The target is an AraC effector-binding domain-containing protein from Paenibacillaceae.

Target sequence: MSNVSPSAEPAVVAKPAFTIIGVTFTANLVEIMEQKLGKKAYETVLNRKQEIVSRLSDDVYLVQVYPYKPGFNAQVDAFTQYIGYVVTEETAPPEGMAVRSFPERQYVKVTHYGLESELSRTYDLVYGKWMRENGRHPDSFDFEIWDERYKPEQPDNEIDLYVALANSAEES

Starting binder: VDFDFLKNMTLEELAEFAQEHPDDFEFFLEALEEYQEELGDDEGYYFNLYLIRLFTKLFIYKNR

The predicted pose of the binder on its target:
């Protein structure tokens, strides 16, 4: 079947400050693939969920933190990932985990509808087309939220993507 | 932007390809790097954001 659900229209939203407790790593594509870092992190946060007692929900956040760098090459240069849960308060993380807070700020939010394999269209829509058409720029990090709608191999899959936005004014 | 190299693969198929055909997978990674360079600075950087996210998810579902 070649029909796919249209992506939701990207929209600017404000989101309050939040804190993640989970597993973090800083790695390039080769390291991530060879060491299966994402799989290990995800399994760790699922298996040790009960140690993160202040969880706001059971939704899993996948955060990637990036500095913009001209000439970035994902095969040698690295981004930092956090895979974990939003918590109601900042507390010391369990052994082998990290805590990271993000400030209140604006994002562009887009919901991906459809298979995980089709997700590149949603990234292109928000990072490529929407940013260009609206004169906006991403800043520092983005995240996906995996909640009960996350069904990556089913056509009714939904994934919320939030991309932090640089200010469009001279001063913030 | 059209991600031709990825649009017909599931995460499971990509994971299986990487494990069973490592020399071909290395060639595929080289092709991805070339594609990223053809996109230019901003579009190439955004493609890297997607690639890193994609490879972070790789193998999560293969071992369920």

Every structure and binding effect described here is a computer prediction, not a measurement.

What does p.Leu49Lys/p.Leu58Met do to the starting binder? Predicted affinity falls sharply, so the starting design remains the parent, the best so far on which each step builds. Binder Leu49 rests against target Tyr66, Phe79 and Tyr127, while binder Leu58 only grazes the surface. The variant has no reliable placement, perhaps because burying a charge among aromatic rings is costly.

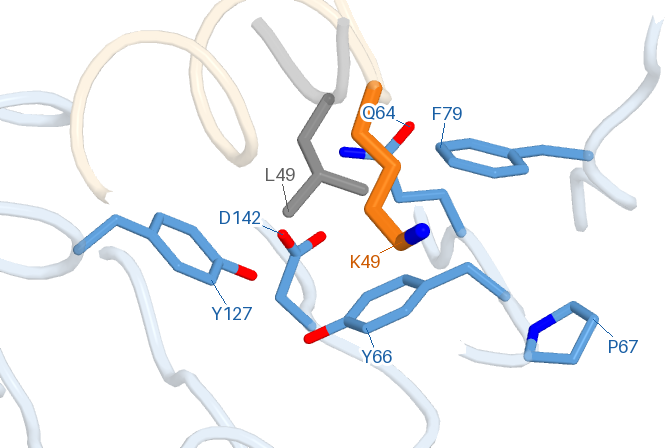
The p.Leu49Lys swap is overlaid on the parent's pose near target Tyr66, Phe79 and Tyr127, with the old side chain gray, the new one orange and target residues blue. Throughout, dashed lines are the polar contacts of just the one model drawn; the description keeps to bonds found in a majority of the models.

How does p.Tyr46Phe/p.Asn48Leu/p.Tyr50Phe/p.Arg53Ser fare? It comes out far behind in the prediction, without a dependable pose. In the parent, Arg53 forms salt bridges with target Asp142 and Glu144, and binder Asn48 hydrogen-bonds to the target backbone. Serine lacks the charge and leucine the amide, though the lost tyrosine hydroxyls may matter too.

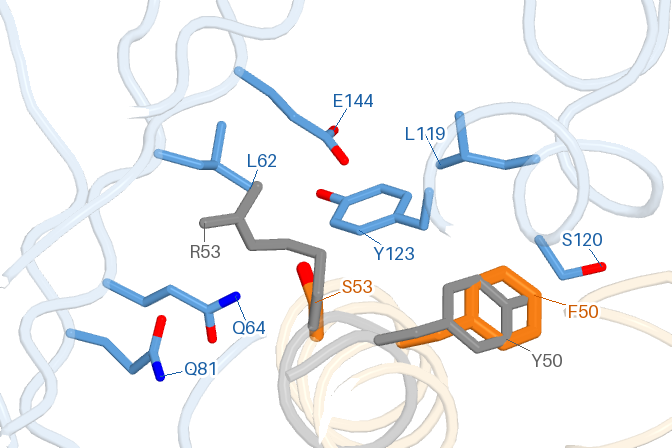
Overlaid on the parent's pose, p.Tyr50Phe/p.Arg53Ser appears beside target Ser120, Tyr123 and Glu144.

What follows from p.Tyr45Val/p.Asn48Glu/p.Phe59Trp? The modelled interface deteriorates badly, leaving the binder's position uncertain. Binder Tyr45 nestles among target Tyr66, Tyr68, Phe72 and Phe79. Valine is probably too small to replace that ring, although the swaps cannot be separated.

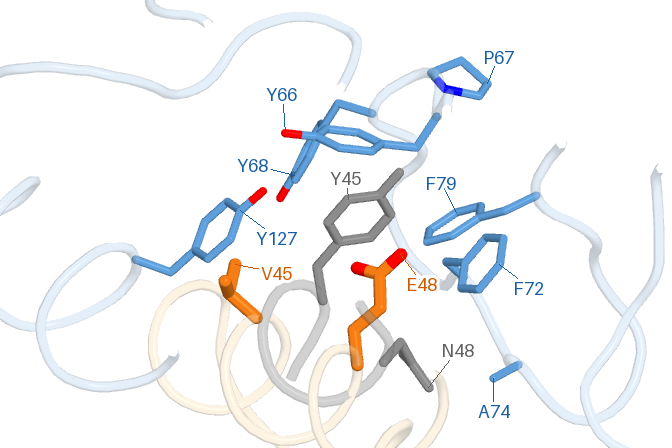
The p.Tyr45Val/p.Asn48Glu swaps are laid onto the parent's pose by target Tyr68, Phe72 and Ala74.

Where does p.Leu6Met/p.Glu12Asp/p.Glu33Leu/p.Lys57Gln leave the design? It is much less likely to bind, by the model, and its contacts are unresolved. Neutral glutamine cannot keep binder Lys57's salt bridges to target Glu116 and Glu144, nor can leucine replace binder Glu33's hydrogen bond to target Asn73. Either loss could contribute.

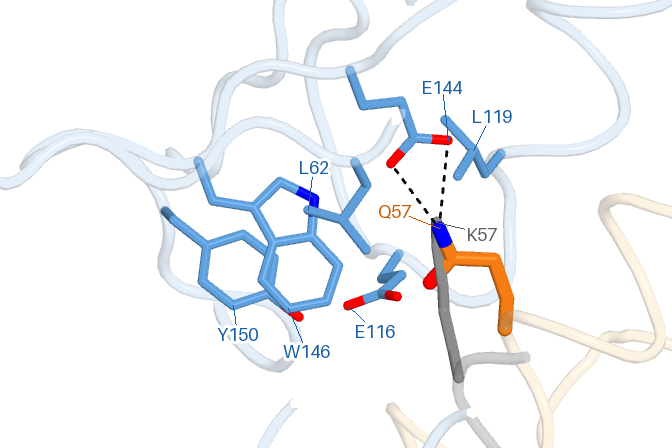
The p.Lys57Gln swap is shown with target Glu116, Glu144 and Trp146.

What happens with p.Glu33Pro/p.Asp42Asn/p.Tyr50Ile? Predicted affinity falls. Binder positions 33 and 42 lose their hydrogen bonds to target Asn73 and Tyr68, respectively. Binder Ile50 meets only target Tyr123, where tyrosine also covered Leu119 and Ser120. Proline may additionally strain the binder's third helix.

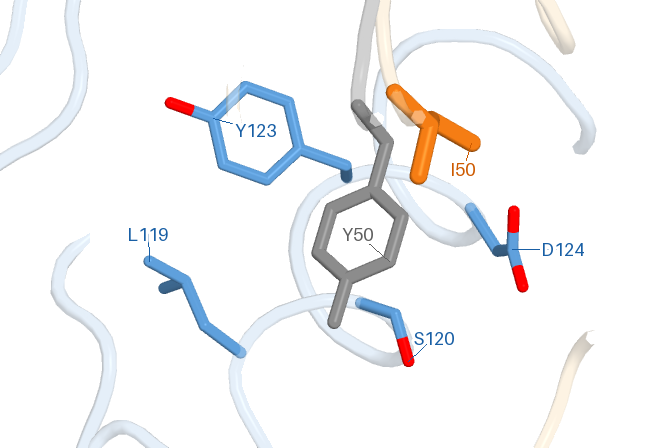
Target Leu119, Ser120 and Tyr123 are drawn around p.Tyr50Ile.

How does p.Glu26Arg/p.Tyr61His compare? It comes out ahead in the prediction and becomes the parent. Binder position 26, previously without a steady partner, now forms a salt bridge with target Glu34. Binder His61 keeps the hydrogen bond to target Tyr150 but gives up packing against Trp146 and Pro152. The new charge pair is a plausible explanation, but it is not tested alone.

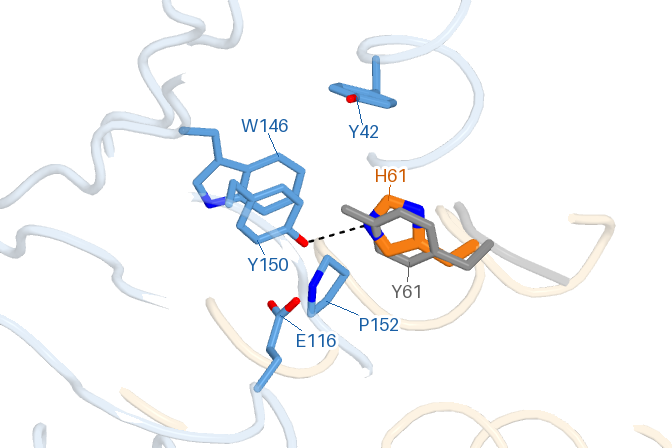
The p.Tyr61His swap appears with target Trp146, Tyr150 and Pro152.

What is the effect of p.Thr56Ile/p.Lys57Arg? Predicted affinity falls steeply, and no trustworthy pose emerges. Binder Thr56 lightly brushes target residues including Ile32 and Gln81, while binder Lys57 pairs with target Glu116 and Glu144. Arginine preserves that charge, so extra bulk or altered shape at either position may be responsible.

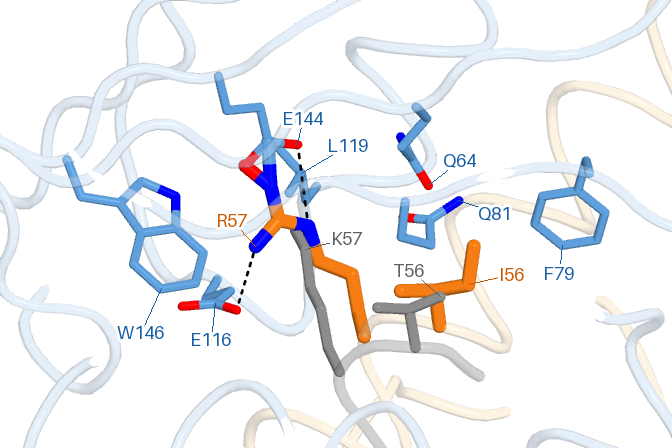
Target Gln81, Glu116 and Glu144 accompany p.Thr56Ile/p.Lys57Arg.

What comes of p.Thr10Asp/p.Asn48Val/p.Phe59Tyr? This step lands far behind in the prediction, with no settled placement. In the parent, Asn48 lies against target Phe72 and Ala74, and binder Phe59 against target Met33, Lys36 and Lys39. Branched, nonpolar valine may suit the target loop poorly, but the other swaps cannot be excluded.

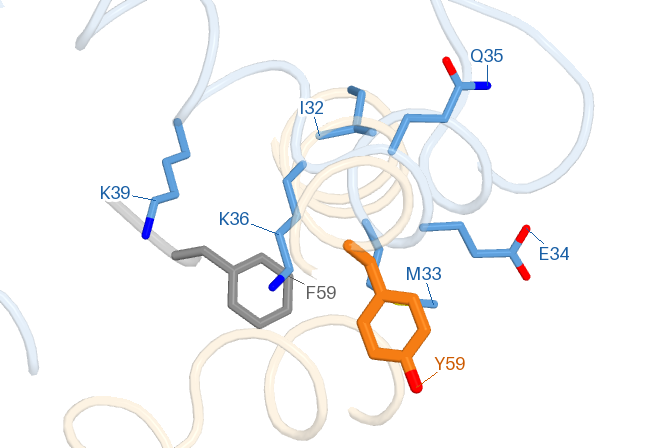
The p.Phe59Tyr swap is superimposed on the parent's pose near target Met33, Lys36 and Lys39.

How does the binder respond to p.Phe3Arg/p.Leu49Ile/p.Tyr50Ile/p.Lys57His? The modelled interface deteriorates. Binder Ile49 loses leucine's contact with target Phe79 and the backbone hydrogen bond to target Gln64. Binder His57 trades salt bridges for hydrogen bonds to target Glu116 and Glu144, and binder Ile50 adds contact with target Asp124. These mixed changes point to no single cause.

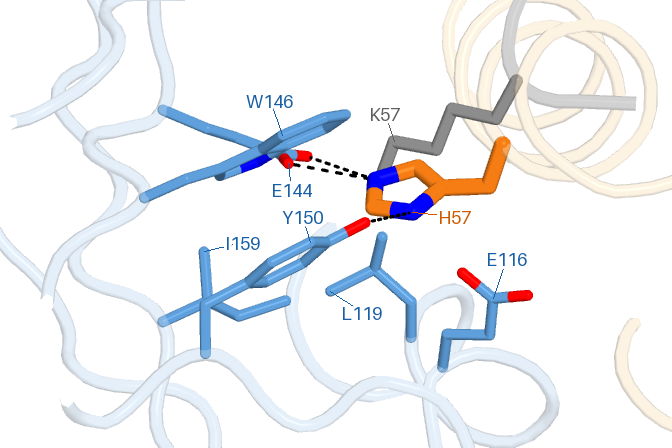
The p.Lys57His swap is drawn among target Glu116, Leu119, Glu144 and Trp146.

What about p.Asp41Leu/p.Arg53His? By the model, binding becomes far less likely, and the pose is uncertain. Binder Asp41 hardly reaches the target, so suspicion falls on position 53. Histidine, shorter than arginine and mostly neutral, probably cannot sustain the salt bridges to target Asp142 and Glu144.

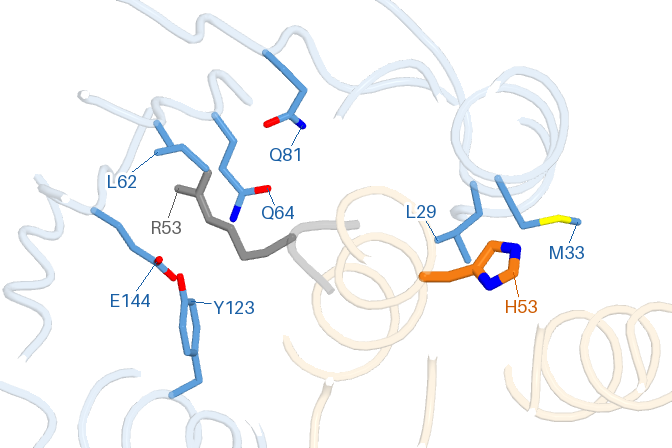
Laid onto the parent's pose, p.Arg53His is shown with target Gln64, Tyr123 and Glu144.

Where does p.Phe25Trp/p.Asp42Glu/p.Arg53Lys lead? Predicted affinity rises, and all three swaps carry forward. Binder Trp25 spreads across target Val30, Met33 and Glu34, where phenylalanine met only Met33. Binder Lys53 retains the salt bridges to target Asp142 and Glu144, while binder Glu42 loses the hydrogen bond to target Tyr68. Elsewhere, binder Glu12 pairs with target Arg121. Broader packing with charge preserved may explain the gain.

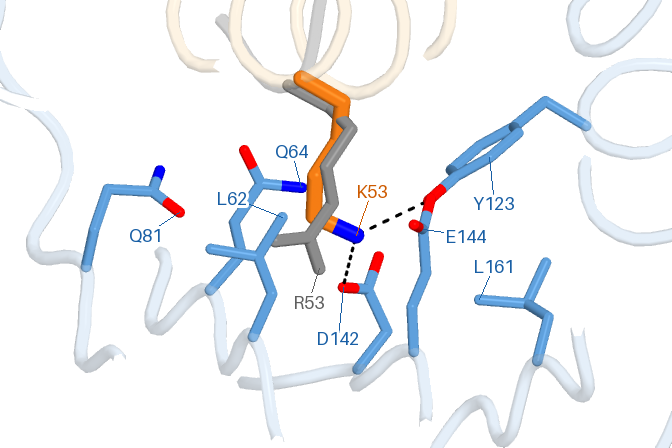
The p.Arg53Lys swap sits beside target Tyr123, Asp142 and Glu144.

What does p.Leu49Val/p.Thr56Glu/p.Lys57Gln bring? The modelled interface deteriorates severely, and the binder shifts. Its Glu56 gains hydrogen bonds to target Gln64 and Gln81, but its Val49 no longer reaches target Phe79. Binder Gln57 rests on target Leu119, having lost Glu116, Glu144 and Trp146. The new bonds apparently do not compensate.

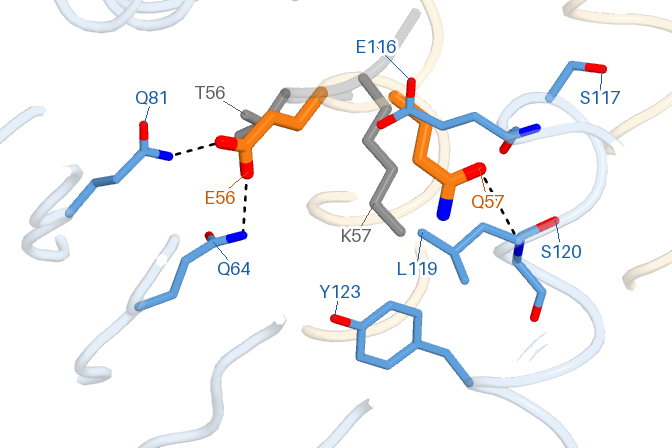
With the parent laid onto the new pose, p.Thr56Glu/p.Lys57Gln appears near target Gln64, Gln81 and Leu119.

How does p.Leu51Pro/p.Arg64Gln turn out? It finishes far behind in the prediction and cannot be placed with confidence. Binder Leu51 contacts target Leu29 from within the main interface helix, which proline is likely to distort. Removing binder Arg64's charge near target Lys36 might ease repulsion, but no benefit is visible.

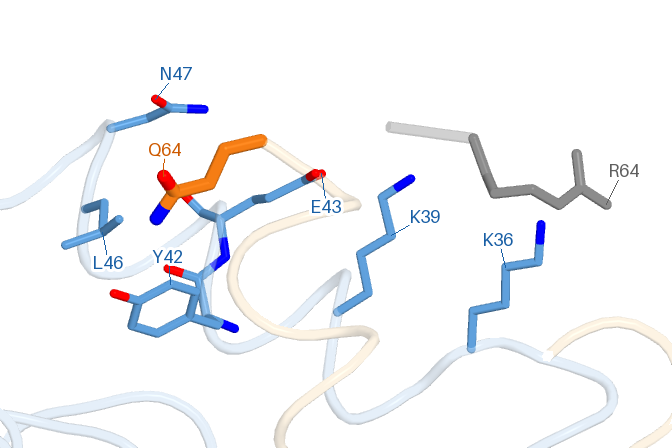
The p.Arg64Gln swap is overlaid on the parent's pose by target Lys36 and Lys39.

What results from p.Glu33Ile/p.Leu54Phe/p.Lys57His/p.Phe59Tyr? The modelled interface improves, making this the parent. Binder Tyr59 leaves target Lys36 and Lys39 for Ile32, Gly38 and Ile83, keeps Met33 and hydrogen-bonds to Gln81. Binder His57 replaces salt bridges with hydrogen bonds to target Glu116 and Glu144 and adds packing against Leu119. Binder Ile33 leans on target Gln75 instead of hydrogen-bonding to it, and binder position 54 still has no steady partner. Both His57 and Tyr59 appeared in losing steps, so the accompanying swaps seem to matter.

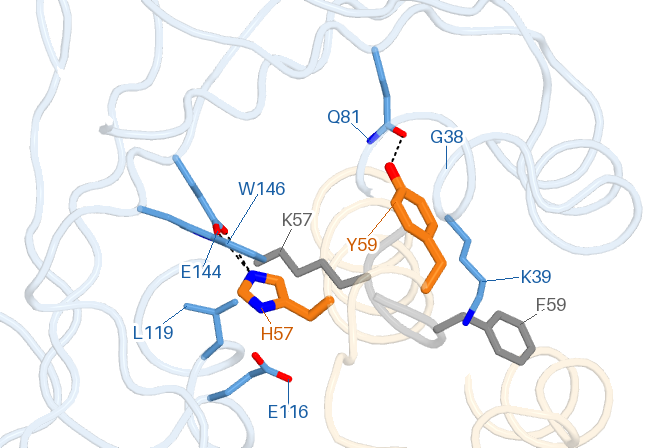
Target Gln81, Glu116, Glu144 and Trp146 are shown around p.Lys57His/p.Phe59Tyr.

Which way does p.Gln19Lys/p.Tyr50Leu move the design? It is less likely to bind, by the model. Binder Lys19 loses glutamine's hydrogen bond to target Glu116 and only skims Ser117. Binder Leu50 keeps target Tyr123 but exchanges Ser120 for Asp124, possibly a poor neighbour for a purely nonpolar side chain.

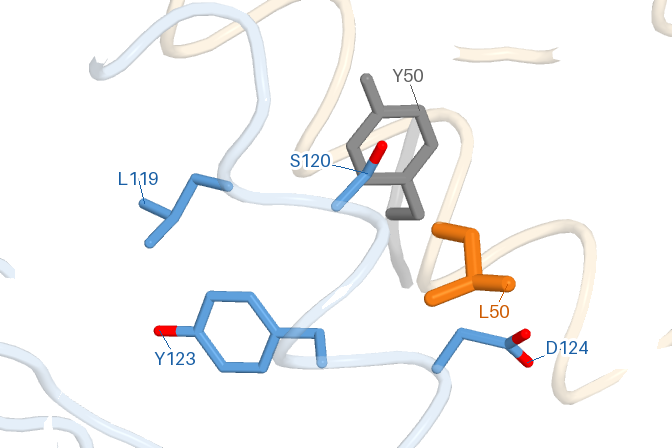
The p.Tyr50Leu swap is pictured with target Ser120, Tyr123 and Asp124.

What happens with p.Ala15Glu/p.Gln19Lys? Predicted affinity falls a long way, and the pose moves. Binder Glu15 leaves alanine's contact with target Ser117 to bond with Ser120 and Arg121, while binder Glu12 loses its own salt bridge to that arginine. Binder Lys19 hydrogen-bonds to target Ser117 instead of Glu116. The new contacts may displace a better arrangement.

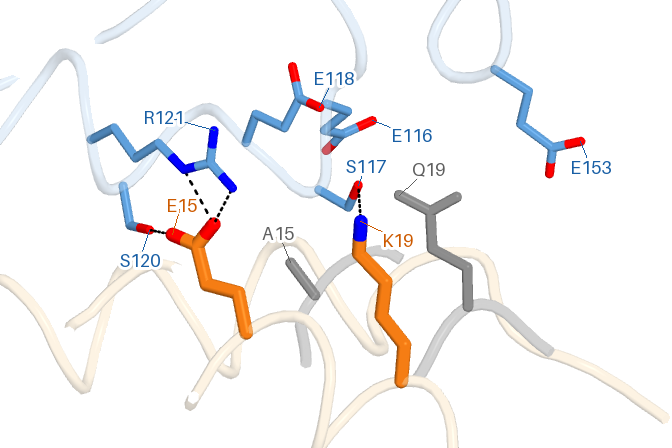
The p.Ala15Glu/p.Gln19Lys swaps appear with target Glu116, Ser117, Ser120 and Arg121.

The best design overall, far ahead of the start in the prediction and with a confidently modelled interface, carries p.Phe25Trp/p.Glu26Arg/p.Glu33Ile/p.Asp42Glu/p.Arg53Lys/p.Leu54Phe/p.Lys57His/p.Phe59Tyr/p.Tyr61His.

Final binder: VDFDFLKNMTLEELAEFAQEHPDDWRFFLEALIEYQEELGDEEGYYFNLYLIKFFTHLYIHKNR

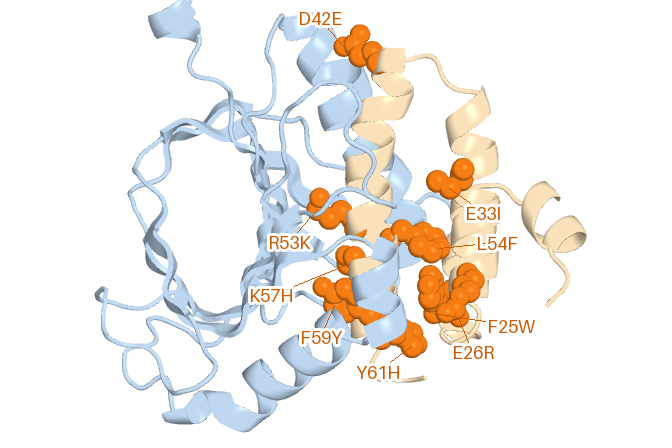
The whole final complex shows the target in pale blue and the binder in pale orange, with side chains changed from the start as orange spheres.

For this target, the predictions favor an interface carried by the binder's fourth helix: tyrosines at 45, 46 and 50, a small amide at 48 to meet the target backbone, leucine at 49 among the target's rings, and nonpolar side chains at 52, 55 and 60. They favor a long, positive side chain at 53 facing target Asp142, histidine or lysine at 57 beside target Glu116 and Glu144, and Thr56 and Tyr59 within reach of target Gln81. On the neighbouring helices, the preferred binder has a large aromatic at 25, a positive charge at 26 for target Glu34, a small residue at 15 and glutamine at 19.

Because every step combines swaps, the warnings are inferences. The predictions favor avoiding proline within the binder's helices, a charge or β-branched side chain at 49, aliphatic replacements for the rings at 45 and 50, short neutral residues at 53, added bulk at 56 and glutamine at 57.